# A minibinder for a Chloroflexota gluconate 2-dehydrogenase subunit 3 family protein

Target sequence: MPTIDRQLTDVDRVVLTRVMDLIIPPAGDFPGAGGLGLAERLERASMRYGRLRSGLLTVLDAMSLDIASRIEGGFAALDEERQIAAVASVESDLPIQFSEFVELVYETYYTNSRVYEHIGWAGRPPQPEGFDLKPWDPTILEKIRTREPFWRGVR

Starting binder, 64 residues: GKTPQEQADEYLEQLKEMKKKGTLTRVAFIEITARILYNLHVLIPDIDDDVYLGYIRQIIEVGR

Structure prediction before any mutation:
């Protein structure tokens, strides 16, 4: 069933914020995608990429139908294990739409200036007159290589 | 010199190589991904949306 375009409700934004943290969780002192407060920016990005907006809305509609969430009084009331299970169920049922949603999450998080500041990259957002970047140091990967891998996907 | 897209391709290959070797950290993933997307979105302002999002899909796959 095609999803009709609509604005996100306050409930949608609560769910979205939490799911963004499940997809890109916090690491050490740095917040995840939800903790950076990026839900509104993600919604704006969805306006630019219509296919991804359809995926976003379809995923949020499916999340609203999660039985455990409805029984417990909302997605945010579930413990993390049950939240992950609900998200995994949506991914299993709607893999294309979920992939489109994850594309929005990645685009939103990894283009955000606070993320750039966290890693020490240039420290400045793009500017109309140009962006003054240090040359990329290829030895930086050697310094990072000894750290434990962190990444995870949604199960 | 290399175009911004050619540079992004090299960064993407570095991401894939680090993942394959088991040495990809979150810091490296964030930094290299940010450089890829800056090269594509900022340095190629007229980039085709499907091309741009195709890079994002590859980055997602690396991060699994």
């Amino acid at each position: 069933m095609p999803t009709i375009d609509r604005q996100l409700t306050d409930v949608d934004r609560v769910v979205l914020t939490r799911v963004m943290d499940l997809i890109i969780p916090p690491a050490g002192d740095f917040p995840g995608a939800g903790g950076l407060g990026l839900a509104e920016r993600l919604e704006r990005a969805s306006m630019r990429y219509g296919r991804l907006r359809s995926g976003l809305l379809t995923v949020l509609d499916a999340m609203s139908l999660d039985i455990a969430s409805r029984i417990e009084g909302g997605f945010a009331a579930l413990d993390e294990e049950r939240q992950i299970a609900a998200v995994a169920s949506v991914e299993s049922d709607l893999p294309i739409q979920f992939s489109e949603f994850v594309e929005l999450v990645y685009e939103t998080y990894y283009t955000n200036s606070r993320v750039y500041e966290h890693i020490g990259w240039a420290g400045r957002p793009p500017q109309p007159e140009g962006f003054d970047l240090k040359p990329w140091d290829p030895t930086i990967l050697e310094k990072i290589r000894t750290r434990e891998p962190f990444w995870r996907g949604v199960r | 010199g290399k175009t911004p897209q050619e540079q992004a391709d090299e960064y993407l290959e570095q991401l894939k190589e680090m993942k394959k070797k088991g040495t990809l950290t979150r810091v490296a993933f964030i930094e290299i991904t940010a450089r890829i997307l800056y090269n594509l979105h900022v340095l190629i302002p007229d980039i085709d949306d499907d091309v741009y999002l195709g890079y994002i899909r590859q980055i997602i796959e690396v991060g699994r």

The site on this gluconate 2-dehydrogenase subunit 3 family protein combined helices and loops. The binder's second helix lay against target Tyr110, Ile119 and Trp121, and its third against Tyr49, Glu103, Tyr106 and Glu107. Its first helix and the following loop reached target residues from Trp136 to Trp151. All structures and binding changes were computed, and none was measured experimentally.

## Round 1: L24I/D49F/I59W

With L24I/D49F/I59W, the binder was predicted to hold the target far more loosely than the starting design. No reliable complex emerged. Binder Leu24 had grazed target Trp151, while Asp49 and Ile59 had rested against target Tyr49 and Tyr106. Either new aromatic ring may have crowded its neighbor.

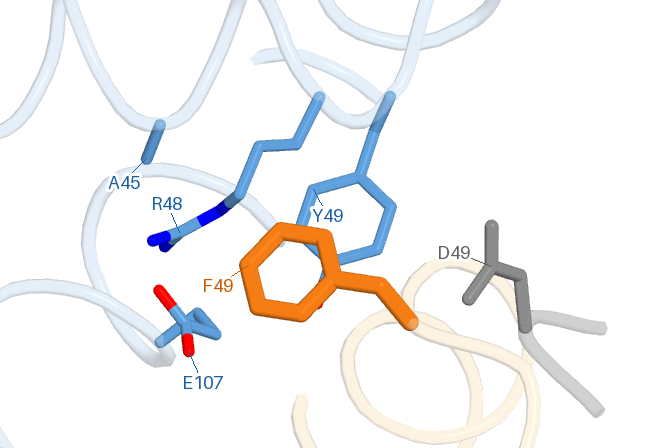
D49F, overlaid on the earlier pose, near target Arg48 and Tyr49, with the old side chain gray, the new one orange and target residues blue. Throughout, dashed lines are the polar contacts of just the one model drawn; the text goes by what most predictions agree on, which may be fewer bonds.

## Round 2: T23S/E31D/D49F

The T23S/E31D/D49F change greatly decreased predicted affinity, again leaving the pose uncertain. It shortened binder Thr23 and Glu31, which had contacted target Arg145 and Ile119. D49F was common to both rounds, making it a suspect, although it was never tested alone.

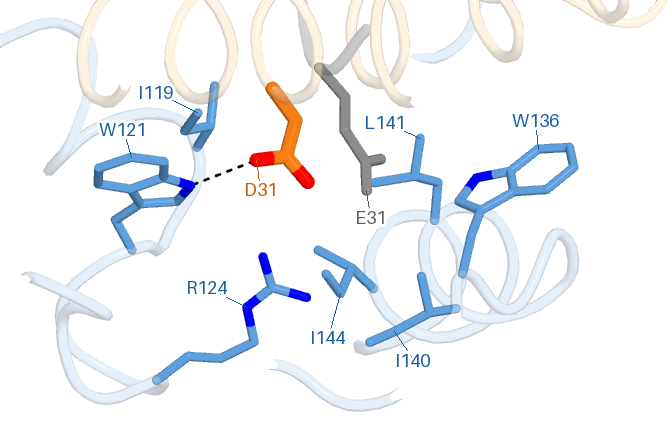
E31D near target Ile119, Trp121 and Trp136.

## Round 3: Y11M/T25Y/H41K

For predicted binding, Y11M/T25Y/H41K was strongly beneficial, and the variant became the best design so far. Binder residue 11 switched from target Trp136 to Phe131. In the binder's loop, Tyr25 lay against target Arg145 and Pro149, whereas threonine had met Ile144. On the second helix, His41 had only brushed target Tyr49, but the longer, positive Lys41 formed a salt bridge with target Glu107. Charge pairing and new packing could both have contributed.

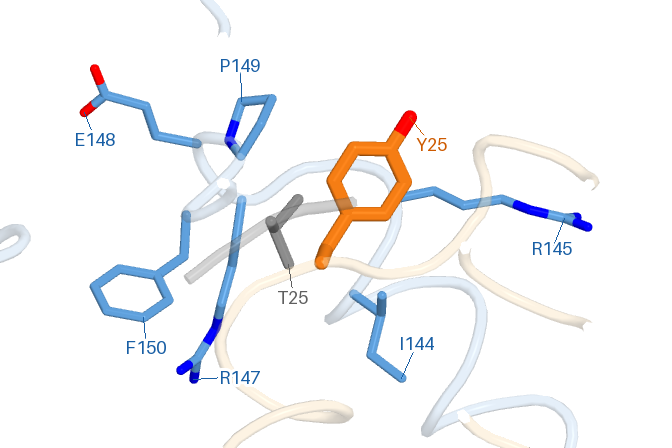
T25Y near target Ile144, Arg145 and Pro149.

## Round 4: I60H

The prediction for I60H was much worse, with no dependable pose. Ile60, on the binder's third helix, had nestled against target Val102, Glu103 and Tyr106. A flat, polar imidazole probably suited this partly hydrophobic patch less well than a branched hydrocarbon.

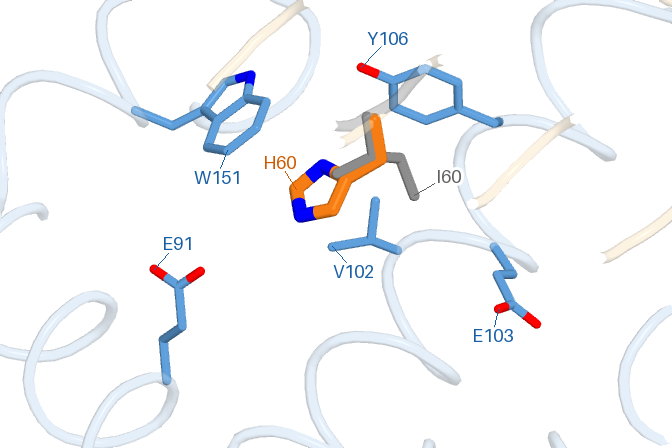
I60H near target Val102, Glu103 and Tyr106.

## Round 5: Y25D/Y38F/L53Y

The Y25D/Y38F/L53Y variant was expected to bind worse. Binder Asp25 gave up target Arg145 and Pro149 and scarcely reached Ile144, while Phe38 lost tyrosine's contact with target Pro125. Binder Tyr53 added target Glu103 and Glu107 to leucine's partners, Tyr49 and Leu52. The salt bridge from binder Asp49 to target Arg48 also disappeared. The losses apparently outweighed the additions.

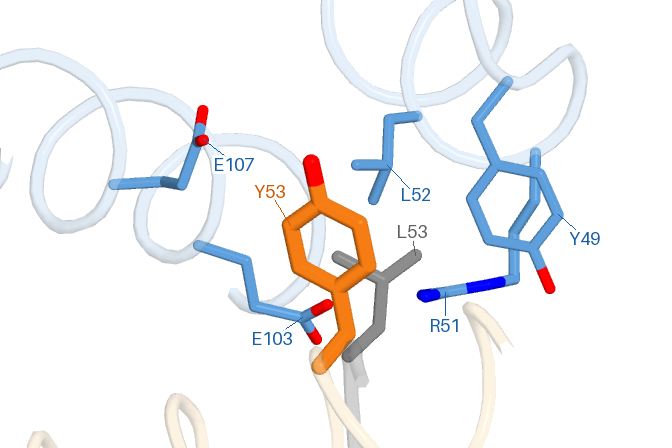
L53Y near target Tyr49, Leu52, Glu103 and Glu107.

## Round 6: Y25F/R26W/L37Y

With Y25F/R26W/L37Y, modelled binding was far looser and the binder could not be placed reliably. Besides removing the hydroxyl from binder Tyr25, the edits replaced Arg26, which had hydrogen-bonded to the backbone of target Pro25, and Leu37, which had contacted target Thr111. Tryptophan may have lacked arginine's reach, or tyrosine may have overfilled leucine's space.

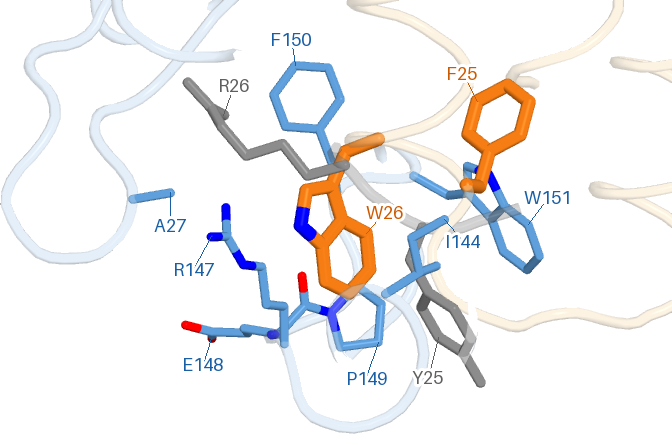
R26W and Y25F, overlaid on the earlier pose, near target Ala27, Pro149 and Phe150.

## Round 7: L43P

The L43P change sharply lowered computed affinity and yielded no credible pose. Binder Leu43 had touched target Pro128 from the end of the second helix. Proline lacks a backbone amide hydrogen and may have distorted that turn while also removing leucine's packing.

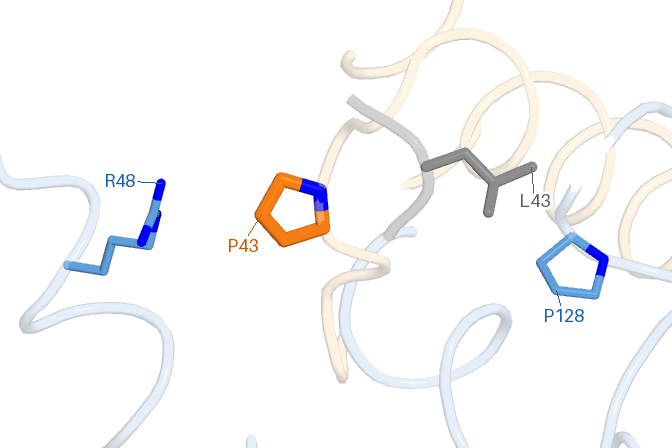
L43P, overlaid on the earlier pose, near target Arg48 and Pro128.

## Round 8: Y25L/E31Y/L43V

For modelled binding, Y25L/E31Y/L43V was highly detrimental. Binder Leu25 lost target Pro149 and only skimmed nearby arginines, including Arg145. Binder Tyr31 kept target Ile119 and added Trp136 and Leu141, while Val43 met Phe131 instead of Pro128. The extra hydrophobic contacts did not compensate, and no single edit could be blamed.

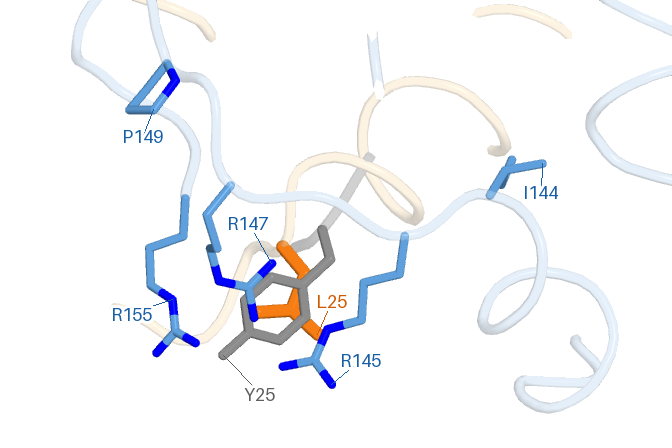
Y25L near target Arg145, Arg147 and Pro149.

## Round 9: D50Q

D50Q made no appreciable difference to predicted binding and was not kept. Neutral glutamine removed the salt bridge from binder Asp50 to target Arg51, while binder Gln14 gained contact with target Leu133. The bridge therefore appeared dispensable.

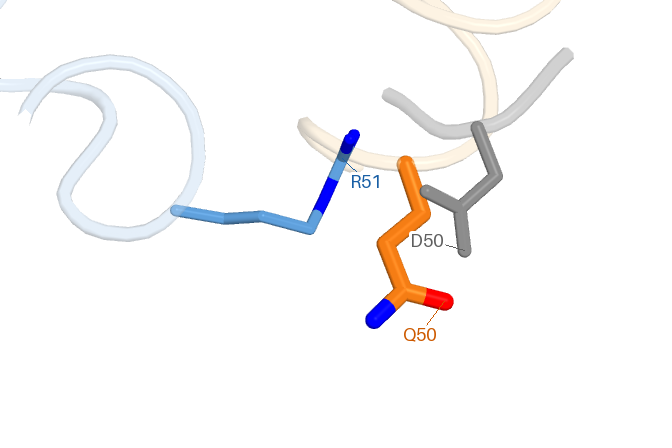
D50Q near target Arg51.

## Round 10: R35S

The R35S variant was expected to bind about equally and was set aside. Binder Arg35 had stretched along target Trp121 and Phe131, whereas serine just grazed Trp121 and Pro125. Binder Met18 picked up target Trp136. A long side chain at position 35 seemed unnecessary.

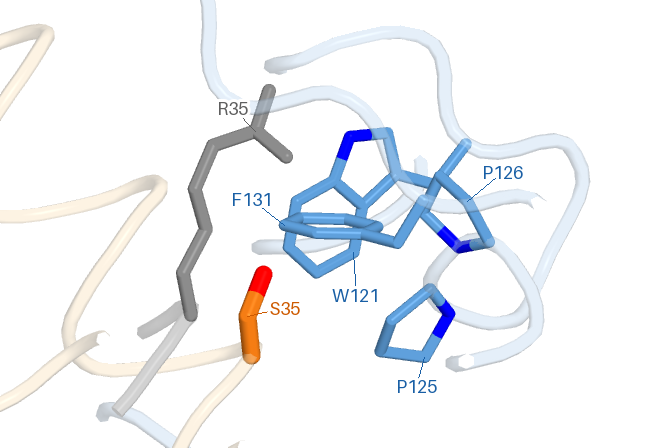
R35S near target Trp121, Pro125 and Phe131.

## Round 11: K19R/R35K/D49E

With K19R/R35K/D49E, predicted binding resembled that of the best design so far, which was retained. Binder residue 19 traded packing against target Trp151 for a salt bridge with Glu148, and Lys35 preserved arginine's contacts. Binder Glu49 stayed against target Tyr49 but lost the Arg48 bridge. These exchanges may have cancelled or simply mattered little.

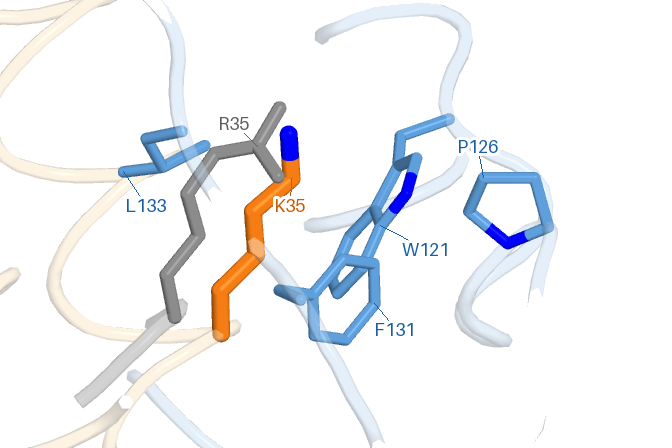
R35K near target Trp121 and Phe131.

## Round 12: Y25F

The Y25F change left computed affinity essentially unaltered and was not adopted. The binder's ring moved from target Arg145 and Pro149 to Arg147. The hydroxyl thus seemed optional, which pointed to R26W or L37Y as the cause of the loss in round 6.

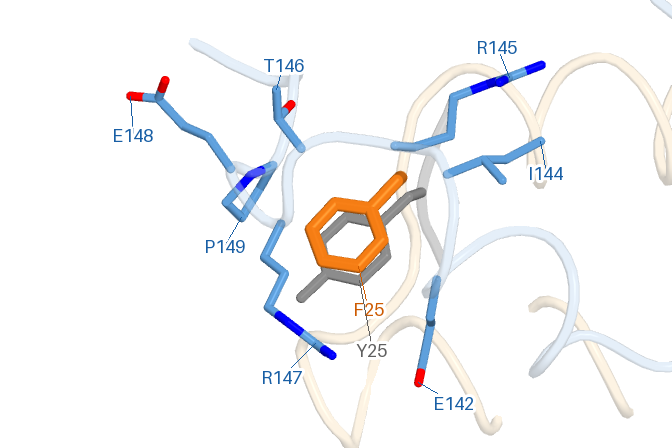
Y25F near target Arg145, Arg147 and Pro149.

## Round 13: I30T

For predicted binding, I30T was beneficial, and it was carried forward. Both residues, on the binder's second helix, lay against target Tyr110, while binder Tyr38 gained contact with target Tyr116. The smaller, still branched threonine may have let the helix settle better, although its own contacts did not explain the gain.

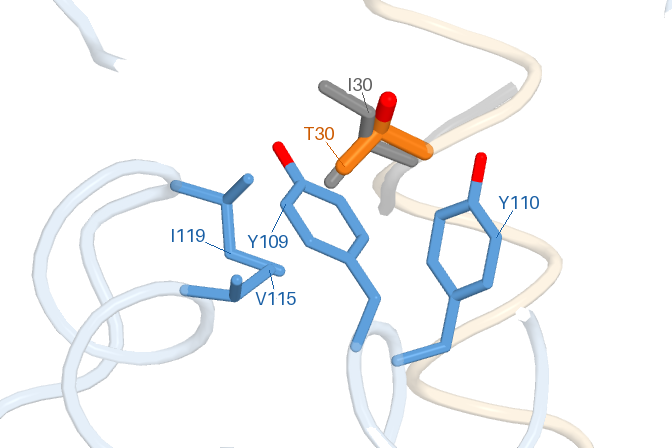
I30T near target Tyr109, Tyr110 and Ile119.

## Round 14: M11A/R26K/T30S

The prediction for M11A/R26K/T30S was far worse. Binder Ala11 met target Leu133 instead of Phe131. Binder Lys26 touched target Phe150 but lost arginine's hydrogen bonds to the Pro25 backbone and Tyr109. Binder Ser30 hydrogen-bonded to target Tyr110 and reached Ile119, yet binder Phe29, Leu37 and Tyr38 each lost a contact. Lysine's lack of a multi-donor guanidinium was one plausible cause among the three edits.

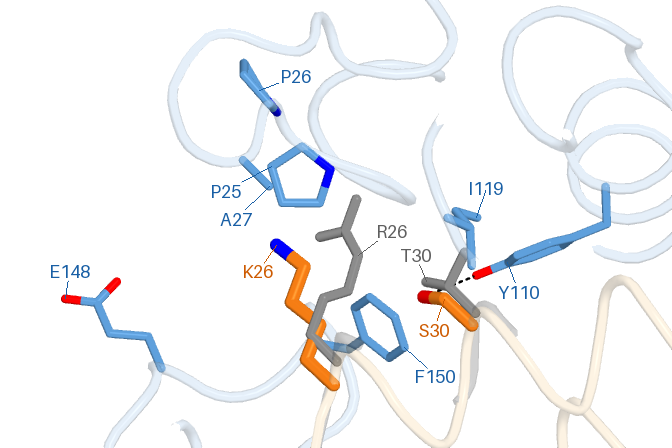
R26K and T30S near target Pro25, Tyr110 and Phe150.

## Round 15: L24F/E31D/D49S

The L24F/E31D/D49S variant was expected to bind about as well as the best design so far and was not kept. Binder residue 24 remained peripheral. Binder Asp31 kept target Ile119 and exchanged Trp136 packing for a hydrogen bond to Trp121, while Ser49 kept target Tyr49 without the Arg48 bridge. Tolerance of E31D here added to the suspicion on D49F in round 2.

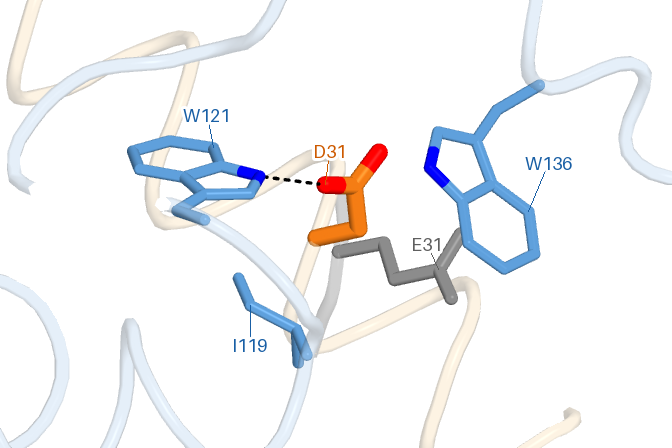
E31D near target Ile119, Trp121 and Trp136.

## Round 16: G1S/K21E/T30I

With G1S/K21E/T30I, the binder was predicted to hold the target more loosely. Binder positions 1 and 21 had no lasting target contact before or after. The restored Ile30 still met target Tyr110, but binder Arg26 lost its hydrogen bond to target Tyr109. Given round 13, the reversion was the likeliest cause.

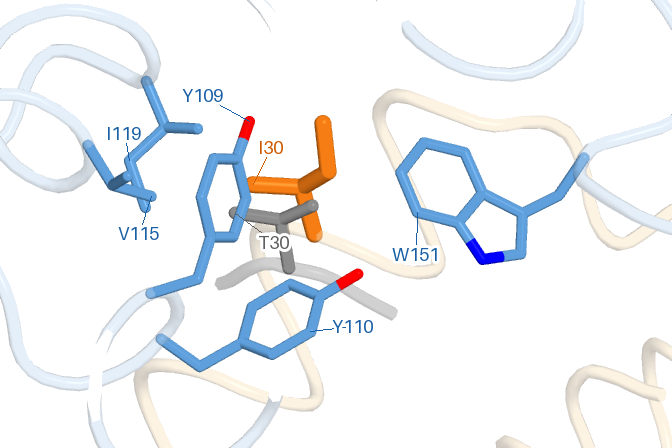
T30I near target Tyr109, Tyr110 and Ile119.

## Final design and target preferences

The overall best, from round 13, carried Y11M/T25Y/I30T/H41K. It had a confidently modelled interface and was predicted to bind far better than the starting design.

Final sequence: GKTPQEQADEMLEQLKEMKKKGTLYRVAFTEITARILYNLKVLIPDIDDDVYLGYIRQIIEVGR

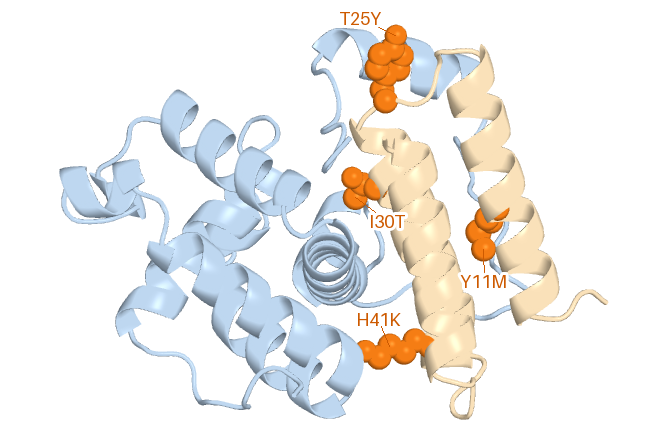
The final complex, with the target pale blue, the binder pale orange and side chains that differ from the start as orange spheres.

The predictions favored a binder whose second and third helices covered target Tyr106, Tyr110 and their neighbors. Single edits supported threonine over isoleucine at binder position 30, isoleucine over histidine at 60, and leucine over proline at 43. Combined edits suggested, less firmly, an aromatic ring at 25, methionine at 11, arginine at 26 for hydrogen bonding, and lysine at 41 opposite target Glu107.

Binder position 35 accepted short or long side chains, and the salt bridges from positions 49 and 50 appeared expendable. The predictions argued against proline in the second helix and histidine against target Val102. They also cautioned against bulky aromatics at binder positions 26, 31, 37, 49, 53 and 59, although each was tried only alongside other edits.